# A nanobody interface on a cystatin-B-like protein

The target was cystatin-B-like isoform X1 from the ray Mobula hypostoma, possibly represented here by a single domain. The binding site spanned a helical segment, the adjacent strands and nearby loops. All structures and outcomes were computed, and none was measured experimentally.

Target sequence: MEGQTGTEQIVGGLSSPKKANGDIQAIVELMSSACSVKPAVEKDMDMKLKEYDAKLYCTQVVAGTMYYIKIHIGPGDECIHVKIFIPLPNLGQDTCFGGTQKHKKLSDPIIGF

Starting nanobody: QVQLQESGGGLVQAGGSLRLSCAASGSVSRILEMGWYRQAPGKEREFVAGILSDGEINYADSVKGRFTISRDNDTVYLQMNSLKPEDTAVYYCAAQILIIGRINSIGDYWGQGTQVTVSS

Modelled complex:
């Protein structure tokens, strides 16, 4: 169920959730002048994060790709959801980190924000 | 470094079909997204179709139902059916590559382009 078409379905919704892999873990660890994800998350949380394991993600197509990623931070099933924008190649990268939702459980659904 | 090589462009009659290919080579680590863009004379480069490493696909509205993107490893294809004169453009392949090192970043790479000309 990978190939989707139809801009109307994408405009209002997120993809089905998928298991995070090494690529998604690397995305939540992006560190460049335009995109320093973990530092921004830690600033939002006002704490350093020792556990920081991406578990699930959804995507949304918006002149690039918006990633909504569930990150396990412990203890137990404590998670956060983060929003990261990767713009289309034609425009380069403008904005990378878009926010954090705190106090999520592993079982909570990923919902756009 | 990474190189993208397009092939498959040419001259075709309206209603016809073409298949474009783009092979990525070089110091390729992880390709997050590959896709096709096009630029007609006097116009801005526009997105045509893209495929993420996880298989999610997106099309521009103007090509939906006529074009199909697919990917096999580091090669991406664009099957263009029911071609119209307004599809005439230089078609560019592009890739977003995740660069993993002391810091992680995104690199954007472009091919040289291939001309597609659709005659009426």
């Amino acid at each position: 169920m990978e190939g989707q078409t139809g801009t109307e379905q994408i405009v209002g919704g997120l993809s089905s959730p998928k298991k995070a892999n090494g690529d998604i873990q690397a995305i939540v660890e992006l560190m460049s002048s335009a995109c320093s994800v973990k530092p921004a998350v830690e600033k939002d949380m006002d704490m350093k994060l020792k556990e920081y394991d991406a578990k699930l993600y959804c995507t949304q197509v918006v002149a690039g790709t918006m990633y909504y990623i569930k990150i396990h931070i412990g203890p137990g099933d404590e998670c956060i959801h983060v929003k990261i924008f990767i713009p289309l190649p034609n425009l380069g990268q403008d904005t990378c980190f878009g926010g954090t939702q705190k106090h999520k459980k592993l079982s909570d659904p990923i919902i756009g924000f | 470094q990474v190189q993208l090589q397009e092939s498959g462009g040419g001259l075709v009659q309206a209603g016809g079909s073409l298949r474009l290919s783009c092979a990525a080579s070089g110091s390729v680590s992880r390709i997050l997204e590959m896709g096709w863009y096009r630029q007609a004379p006097g116009k801005e480069r526009e997105f045509v179709a893209g495929i993420l490493s996880d298989g999610e696909i997106n099309y521009a509205d103007s090509v939906k139902g006529r074009f199909t993107i697919s990917r096999d490893n580091d090669t991406v294809y664009l099957q263009m059916n029911s071609l119209k004169p307004e599809d005439t453009a230089v078609y560019y392949c592009a890739a977003q590559i995740l660069i993993i090192g002391r810091i992680n970043s995104i690199g954007d790479y472009w091919g040289q382009g291939t001309q597609v000309t659709v005659s009426s």

Residues were numbered sequentially along each chain, not by an antibody scheme. Every mutation was in the nanobody, and each variant was built on and compared with the working design, the best obtained up to that point.

## The CDR3 flank and the CDR2 edge

Ile106 to Val, in CDR3, weakened the modelled interaction. Valine still touched target Leu30 and Ile86, but the pose shifted. The smaller side chain may have filled this hydrophobic patch less well.

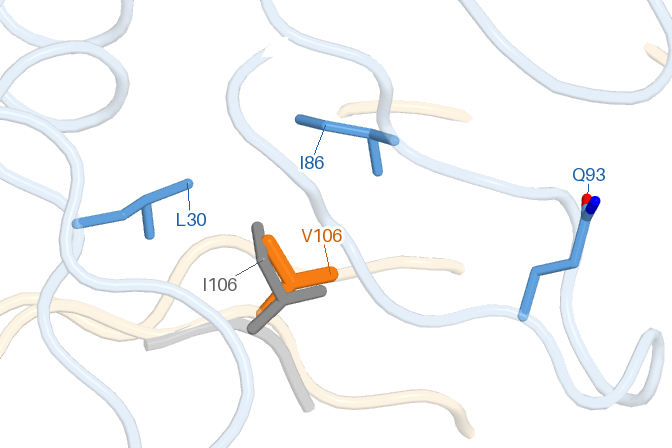
Ile106 to Val near target Leu30 and Ile86, with the old side chain gray, the new one orange and target residues blue. Dashes in these pictures mark polar contacts in a single prediction; some don't hold up in repeat predictions, and the text doesn't count them.

A CDR2 variant combining Glu56 to Phe, Ile57 to Val and Asn58 to Asp ranked lower. Phe56 traded a salt bridge with target Lys18 for packing against target Gln9, Ser15 and Val61, while Asp58 lost hold of Val61. The pose moved, and binder Asp54 lost its hydrogen bond to target Tyr57. The new packing apparently did not repay the polar losses.

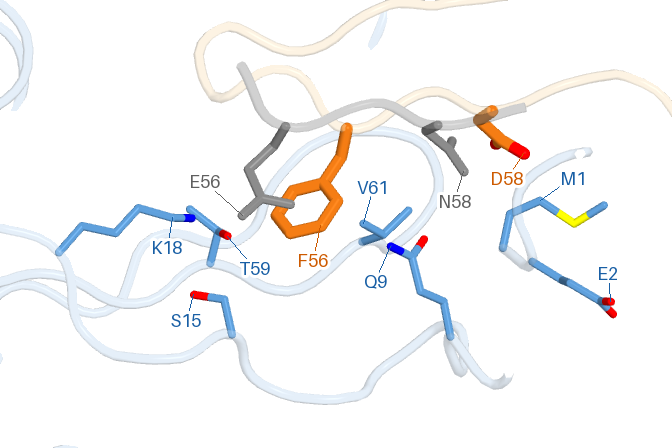
Glu56 to Phe and Asn58 to Asp near target Gln9, Ser15, Lys18 and Val61.

With Gly107 to Ser in CDR3, the nanobody was predicted to bind better, and this became the working design. Neither residue made steady contact with the target. The pose shifted, but the contacts did not explain the gain.

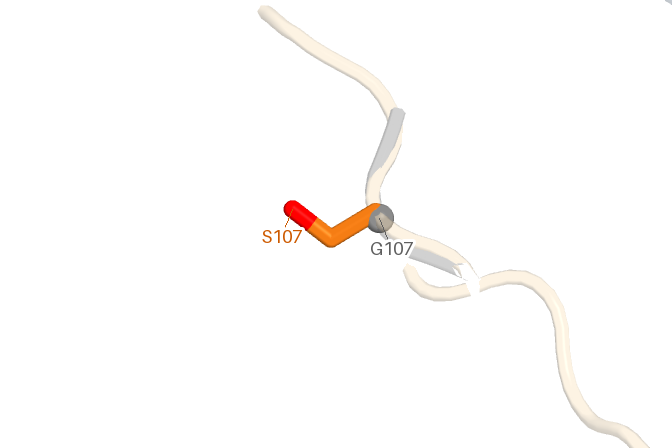
Gly107 to Ser, with no target residue close enough to be drawn.

## CDR1 and CDR2 against the strands and loops

Leu52 to Asn, in CDR2, strengthened the modelled interaction and was carried forward. Leucine had only grazed target Thr59, Thr65 and Tyr67, and asparagine likewise made only faint contact. However, binder Glu56 gained a hydrogen bond to target Thr59 and packing on Val61, and binder Asp54 settled against target Tyr57. A polar residue may have let the loop sit better on these hydroxyl-rich strands.

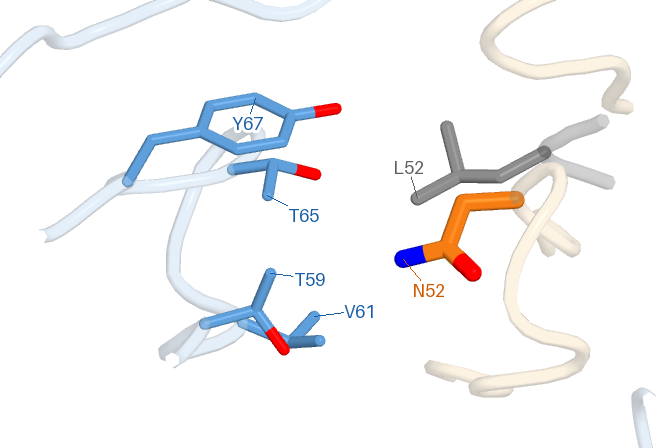
Leu52 to Asn near target Thr59, Val61, Thr65 and Tyr67.

Glu33 to Phe in CDR1, with Ile57 to Leu and Asn58 to Tyr in CDR2, ranked higher, and all three entered the working design. Phe33 packed against target Leu88 and Pro89, nonpolar residues that glutamate had scarcely reached. Tyr58 lay against target Val61, Gly64 and Leu88 and hydrogen-bonded to Thr65 and the Gly64 backbone, whereas Leu57 only brushed Val61. Binder Asn52 also gained a hydrogen bond to target Thr65, while Glu56 lost its salt bridge. This variant alone could not apportion the credit.

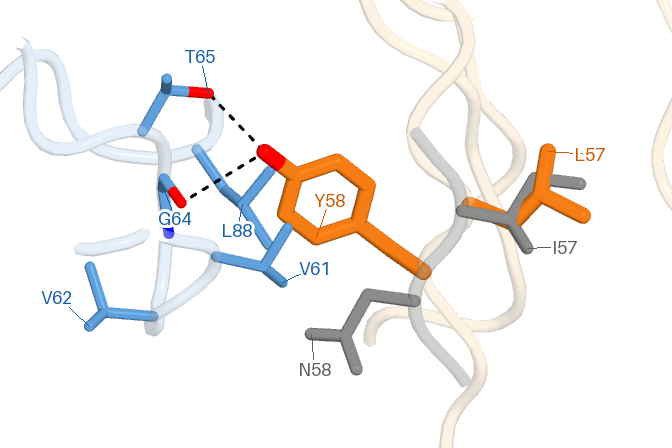
Asn58 to Tyr and Ile57 to Leu near target Val61, Gly64, Thr65 and Leu88.

Arg102 to Gly, in CDR3, left the ranking essentially unchanged and was not adopted. Neither residue engaged the target steadily, so the arginine appeared dispensable.

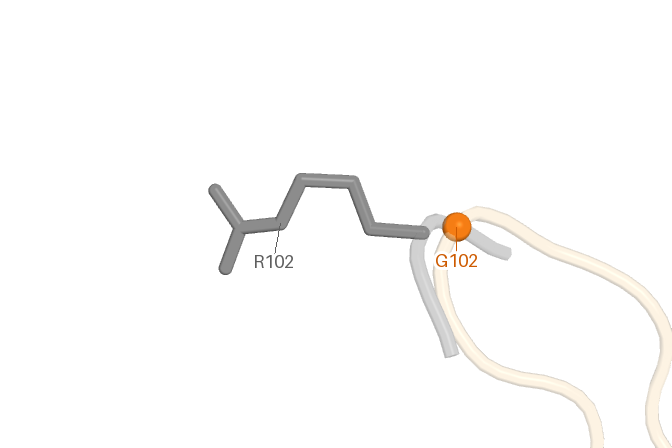
Arg102 to Gly, with no target residue near enough to be shown.

Reverting Tyr58 to Asn made little difference to predicted binding, and tyrosine stayed. Asparagine gave up the contacts with target Gly64, Thr65 and Leu88, but kept Val61 and hydrogen-bonded to the Val62 backbone. The earlier gain therefore probably owed more to Phe33 or Leu57, with Phe33 the likelier source given its packing.

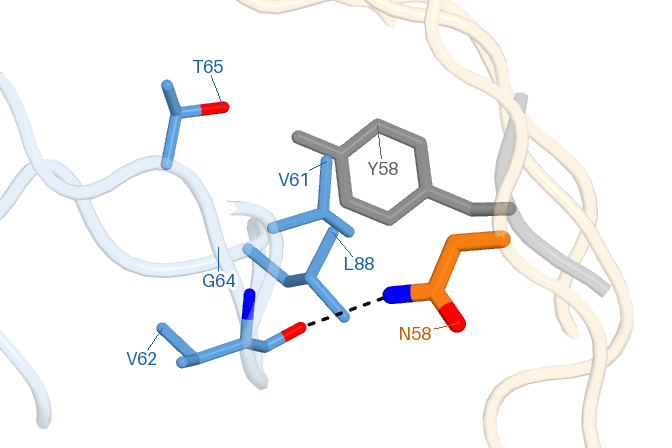
Tyr58 to Asn near target Val61, Val62, Gly64, Thr65 and Leu88.

The modelled interaction weakened when Asp54 to Glu, Glu56 to Arg and Tyr58 to Phe were combined. Glu54 preserved the bonds to target Lys18 and Tyr57. Arg56, however, lost the hydrogen bond to target Thr59, and Phe58, lacking a hydroxyl, lost those to Gly64 and Thr65. Either loss, or the charge reversal near target Lys18, could have contributed.

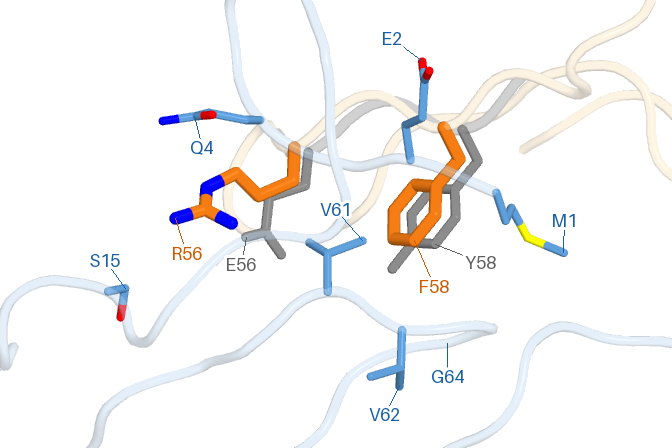
Tyr58 to Phe and Glu56 to Arg near target Ser15, Val61, Val62 and Gly64.

## The helix face and its surroundings

Leu98 to Phe, in CDR3, was predicted to bind worse. The ring kept leucine's contacts with target Asp23, Ala26 and Ile27 and also reached Leu30. Yet binder Ile100 lost its packing on target Ala26, and binder Asn104 its hydrogen bond to that residue's backbone. The extra bulk probably pushed its neighbours off the helix.

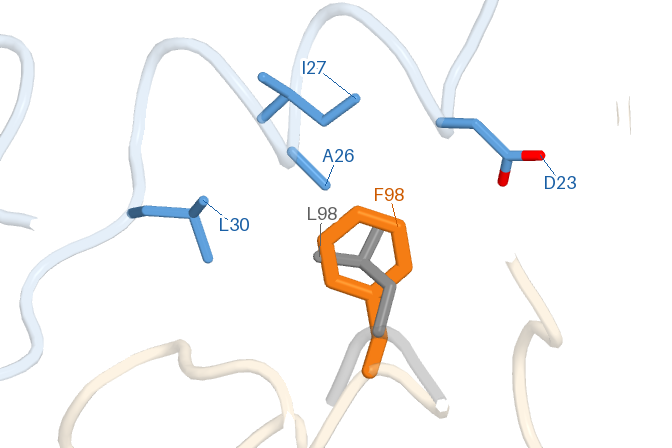
Leu98 to Phe near target Asp23, Ala26, Ile27 and Leu30.

Asp54 to Tyr, Leu57 to Asn and Asp108 to Tyr together ranked far lower. Tyr54 packed on the target strands and hydrogen-bonded to Tyr67, but forfeited the salt bridge to target Lys18 and the hydrogen bond to Tyr57. Asn57 remained peripheral, Tyr108 added a bond to the target Pro87 backbone, and binder Asn52 lost its bond to target Thr65. Disrupted polar pairing in CDR2 was a plausible cause, though no mutation was isolated.

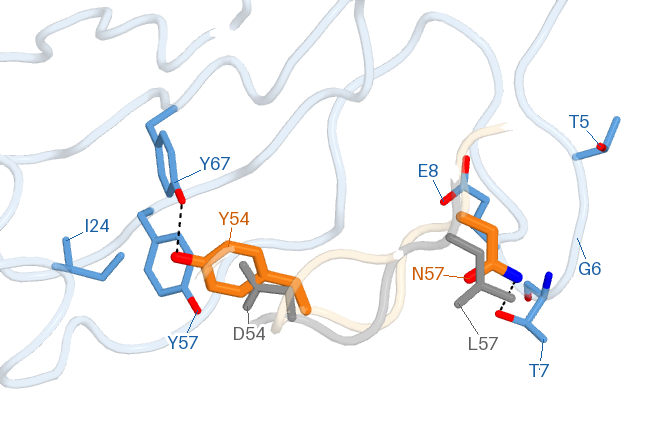
Asp54 to Tyr and Leu57 to Asn near target Thr7, Tyr57 and Tyr67.

Shortening Ile103 to Val in CDR3 had no appreciable effect on the ranking, and isoleucine was retained. Both packed on target Met31, suggesting that a smaller aliphatic group sufficed.

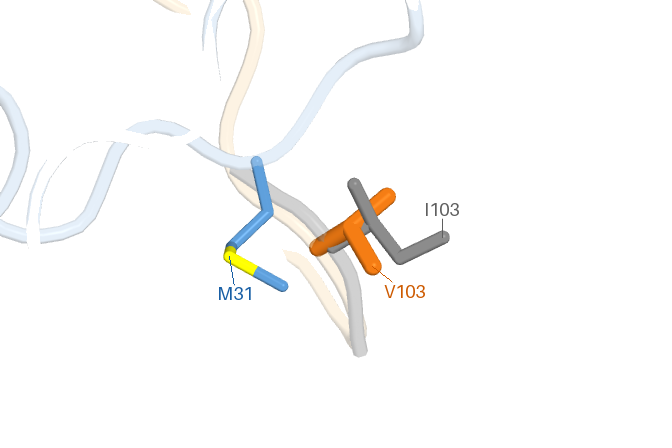
Ile103 to Val beside target Met31.

Predicted binding worsened with Ile100 to Tyr, Asn104 to Ser and Ile106 to Leu, all in CDR3. Tyr100 extended to target Gly22 and Asp23, hydrogen-bonding to the latter, and Ser104 reproduced asparagine's contacts. Leu106 kept target Ile86 but lost Leu30. Together with the valine result, this suggested that position 106 was sensitive to side-chain shape, although the other mutations may have mattered.

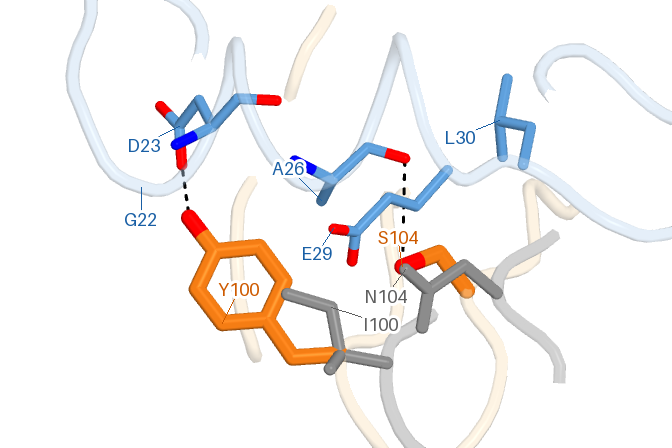
Asn104 to Ser and Ile100 to Tyr near target Gly22, Asp23, Ala26 and Leu30.

## The CDR2 hydrogen-bond network

Glu56 to Met ranked lower. Methionine packed more widely, on target Gln9, Thr59, Gln60 and Val61, but gave up the hydrogen bond to Thr59. The pose shifted, and binder Asn52 lost its bond to target Thr65. Glutamate's carboxylate thus appeared to help position the loop.

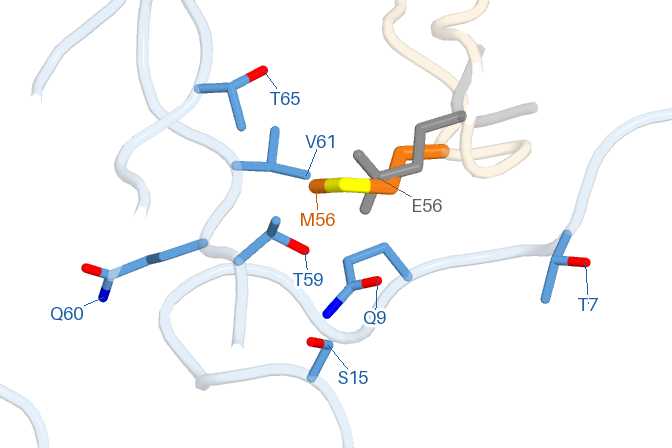
Glu56 to Met near target Gln9, Thr59, Gln60 and Val61.

A variant carrying Phe33 to Met, Asn52 to Leu and Glu56 to Asp was predicted to bind much worse. Met33 kept target Pro89 but lost Leu88, and Leu52 could not hydrogen-bond to target Thr65. The shorter Asp56 left target Thr59 and Val61 for Gln9 and Lys18. Its new salt bridge evidently did not offset the combined losses.

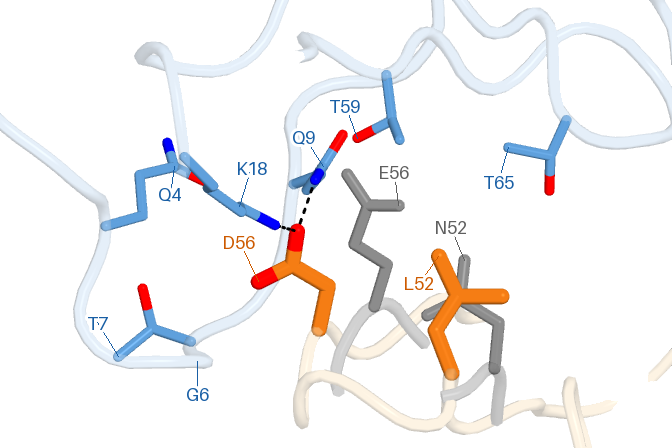
Glu56 to Asp and Asn52 to Leu near target Gln9, Lys18, Thr59 and Thr65.

Asn52 to Asp, Tyr58 to Asp and Ile100 to Pro weakened the modelled interaction greatly. Both aspartates lost their predecessors' hydrogen bonds to target Thr65, and Pro100 came away from target Ala26. Binder Glu56 again turned from target Thr59 to Lys18. Crowded negative charge in CDR2, or a proline distorting CDR3, could have been responsible.

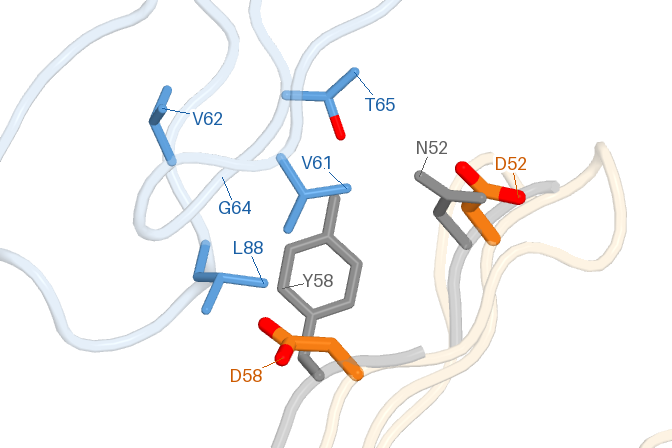
Tyr58 to Asp and Asn52 to Asp near target Val61, Gly64, Thr65 and Leu88.

## The helix end and the proline-rich loop

After Asn104 to Phe, predicted binding was about the same, and the working design kept asparagine. Phenylalanine lost the hydrogen bond to the target Ala26 backbone and added packing on Glu29, while binder Ile100 lost contact with Ala26. The backbone-to-backbone bond with target Met31 survived, which may explain the tolerance.

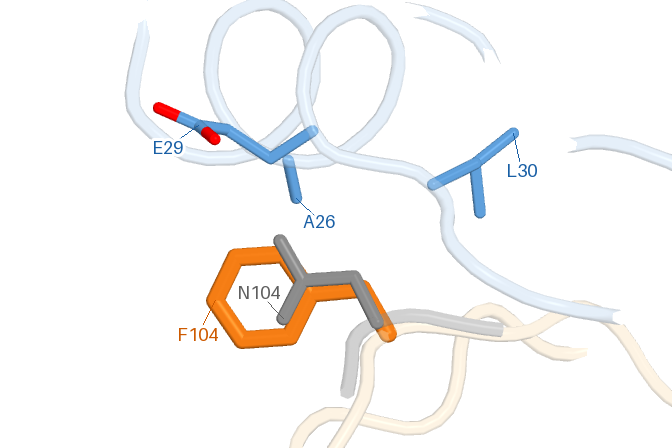
Asn104 to Phe near target Ala26, Glu29 and Leu30.

Phe33 to His, Tyr58 to Gln and Ala94 to Ile (in CDR3) gave a lower-ranking variant. His33 gained a hydrogen bond to target Thr65 but left Pro89, and Gln58 bonded to the target Ala63 and Gly64 backbones but left Leu88. Ile94, like alanine, touched target Pro89. The pose shifted, and framework residues Tyr37 and Trp110 of the binder lost their packing on that proline, suggesting that its aromatic enclosure mattered.

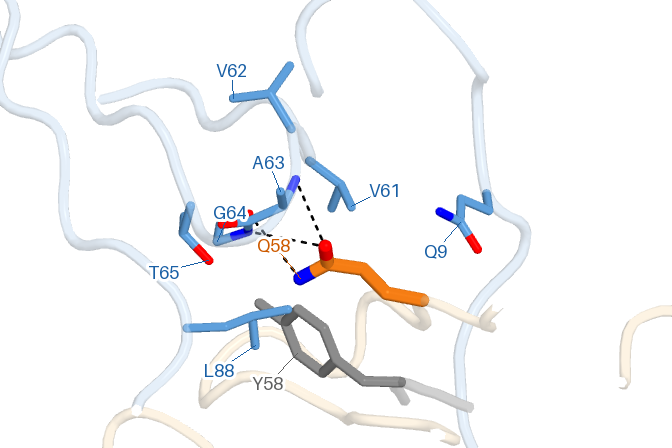
Tyr58 to Gln near target Val61, Ala63, Gly64 and Leu88.

## What the target asked of a binder

The best design carried Glu33 to Phe, Leu52 to Asn, Ile57 to Leu, Asn58 to Tyr and Gly107 to Ser. It ranked far higher than the starting nanobody, and its interface was predicted with confidence.

Final nanobody: QVQLQESGGGLVQAGGSLRLSCAASGSVSRILFMGWYRQAPGKEREFVAGINSDGELYYADSVKGRFTISRDNDTVYLQMNSLKPEDTAVYYCAAQILIIGRINSISDYWGQGTQVTVSS

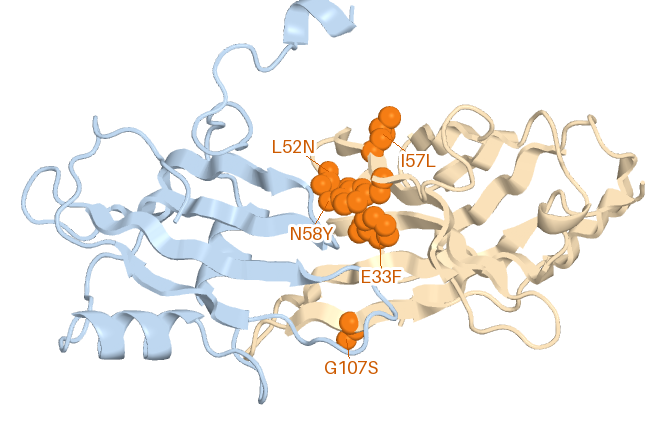
The final complex, with the target pale blue, the binder pale orange and side chains that differ from the start as orange spheres.

The predictions favored aromatic cover for target Leu88 and Pro89, supplied by binder Phe33, Tyr37, Phe47 and Trp110. Along the helix they favored aliphatic residues of fitting size, notably Leu98 against target Ala26 and Ile27, and Ile106 against target Leu30 and Ile86, with binder Arg30 paired to target Asp23. On the strands they favored polar partners: binder Asn52 for target Thr65, binder Asp54 for target Lys18 and Tyr57, and binder Glu56 for target Thr59. Serine was preferred to glycine at binder position 107, for reasons unseen in the contacts, while positions 58, 102, 103 and 104 each tolerated a substitution.

The predictions argued against replacing Glu56, enlarging Leu98, shortening Ile106 or, less certainly, adding acidic residues to CDR2 and loosening the packing around target Pro89. Extra contacts were a poor guide when they came at the expense of these interactions.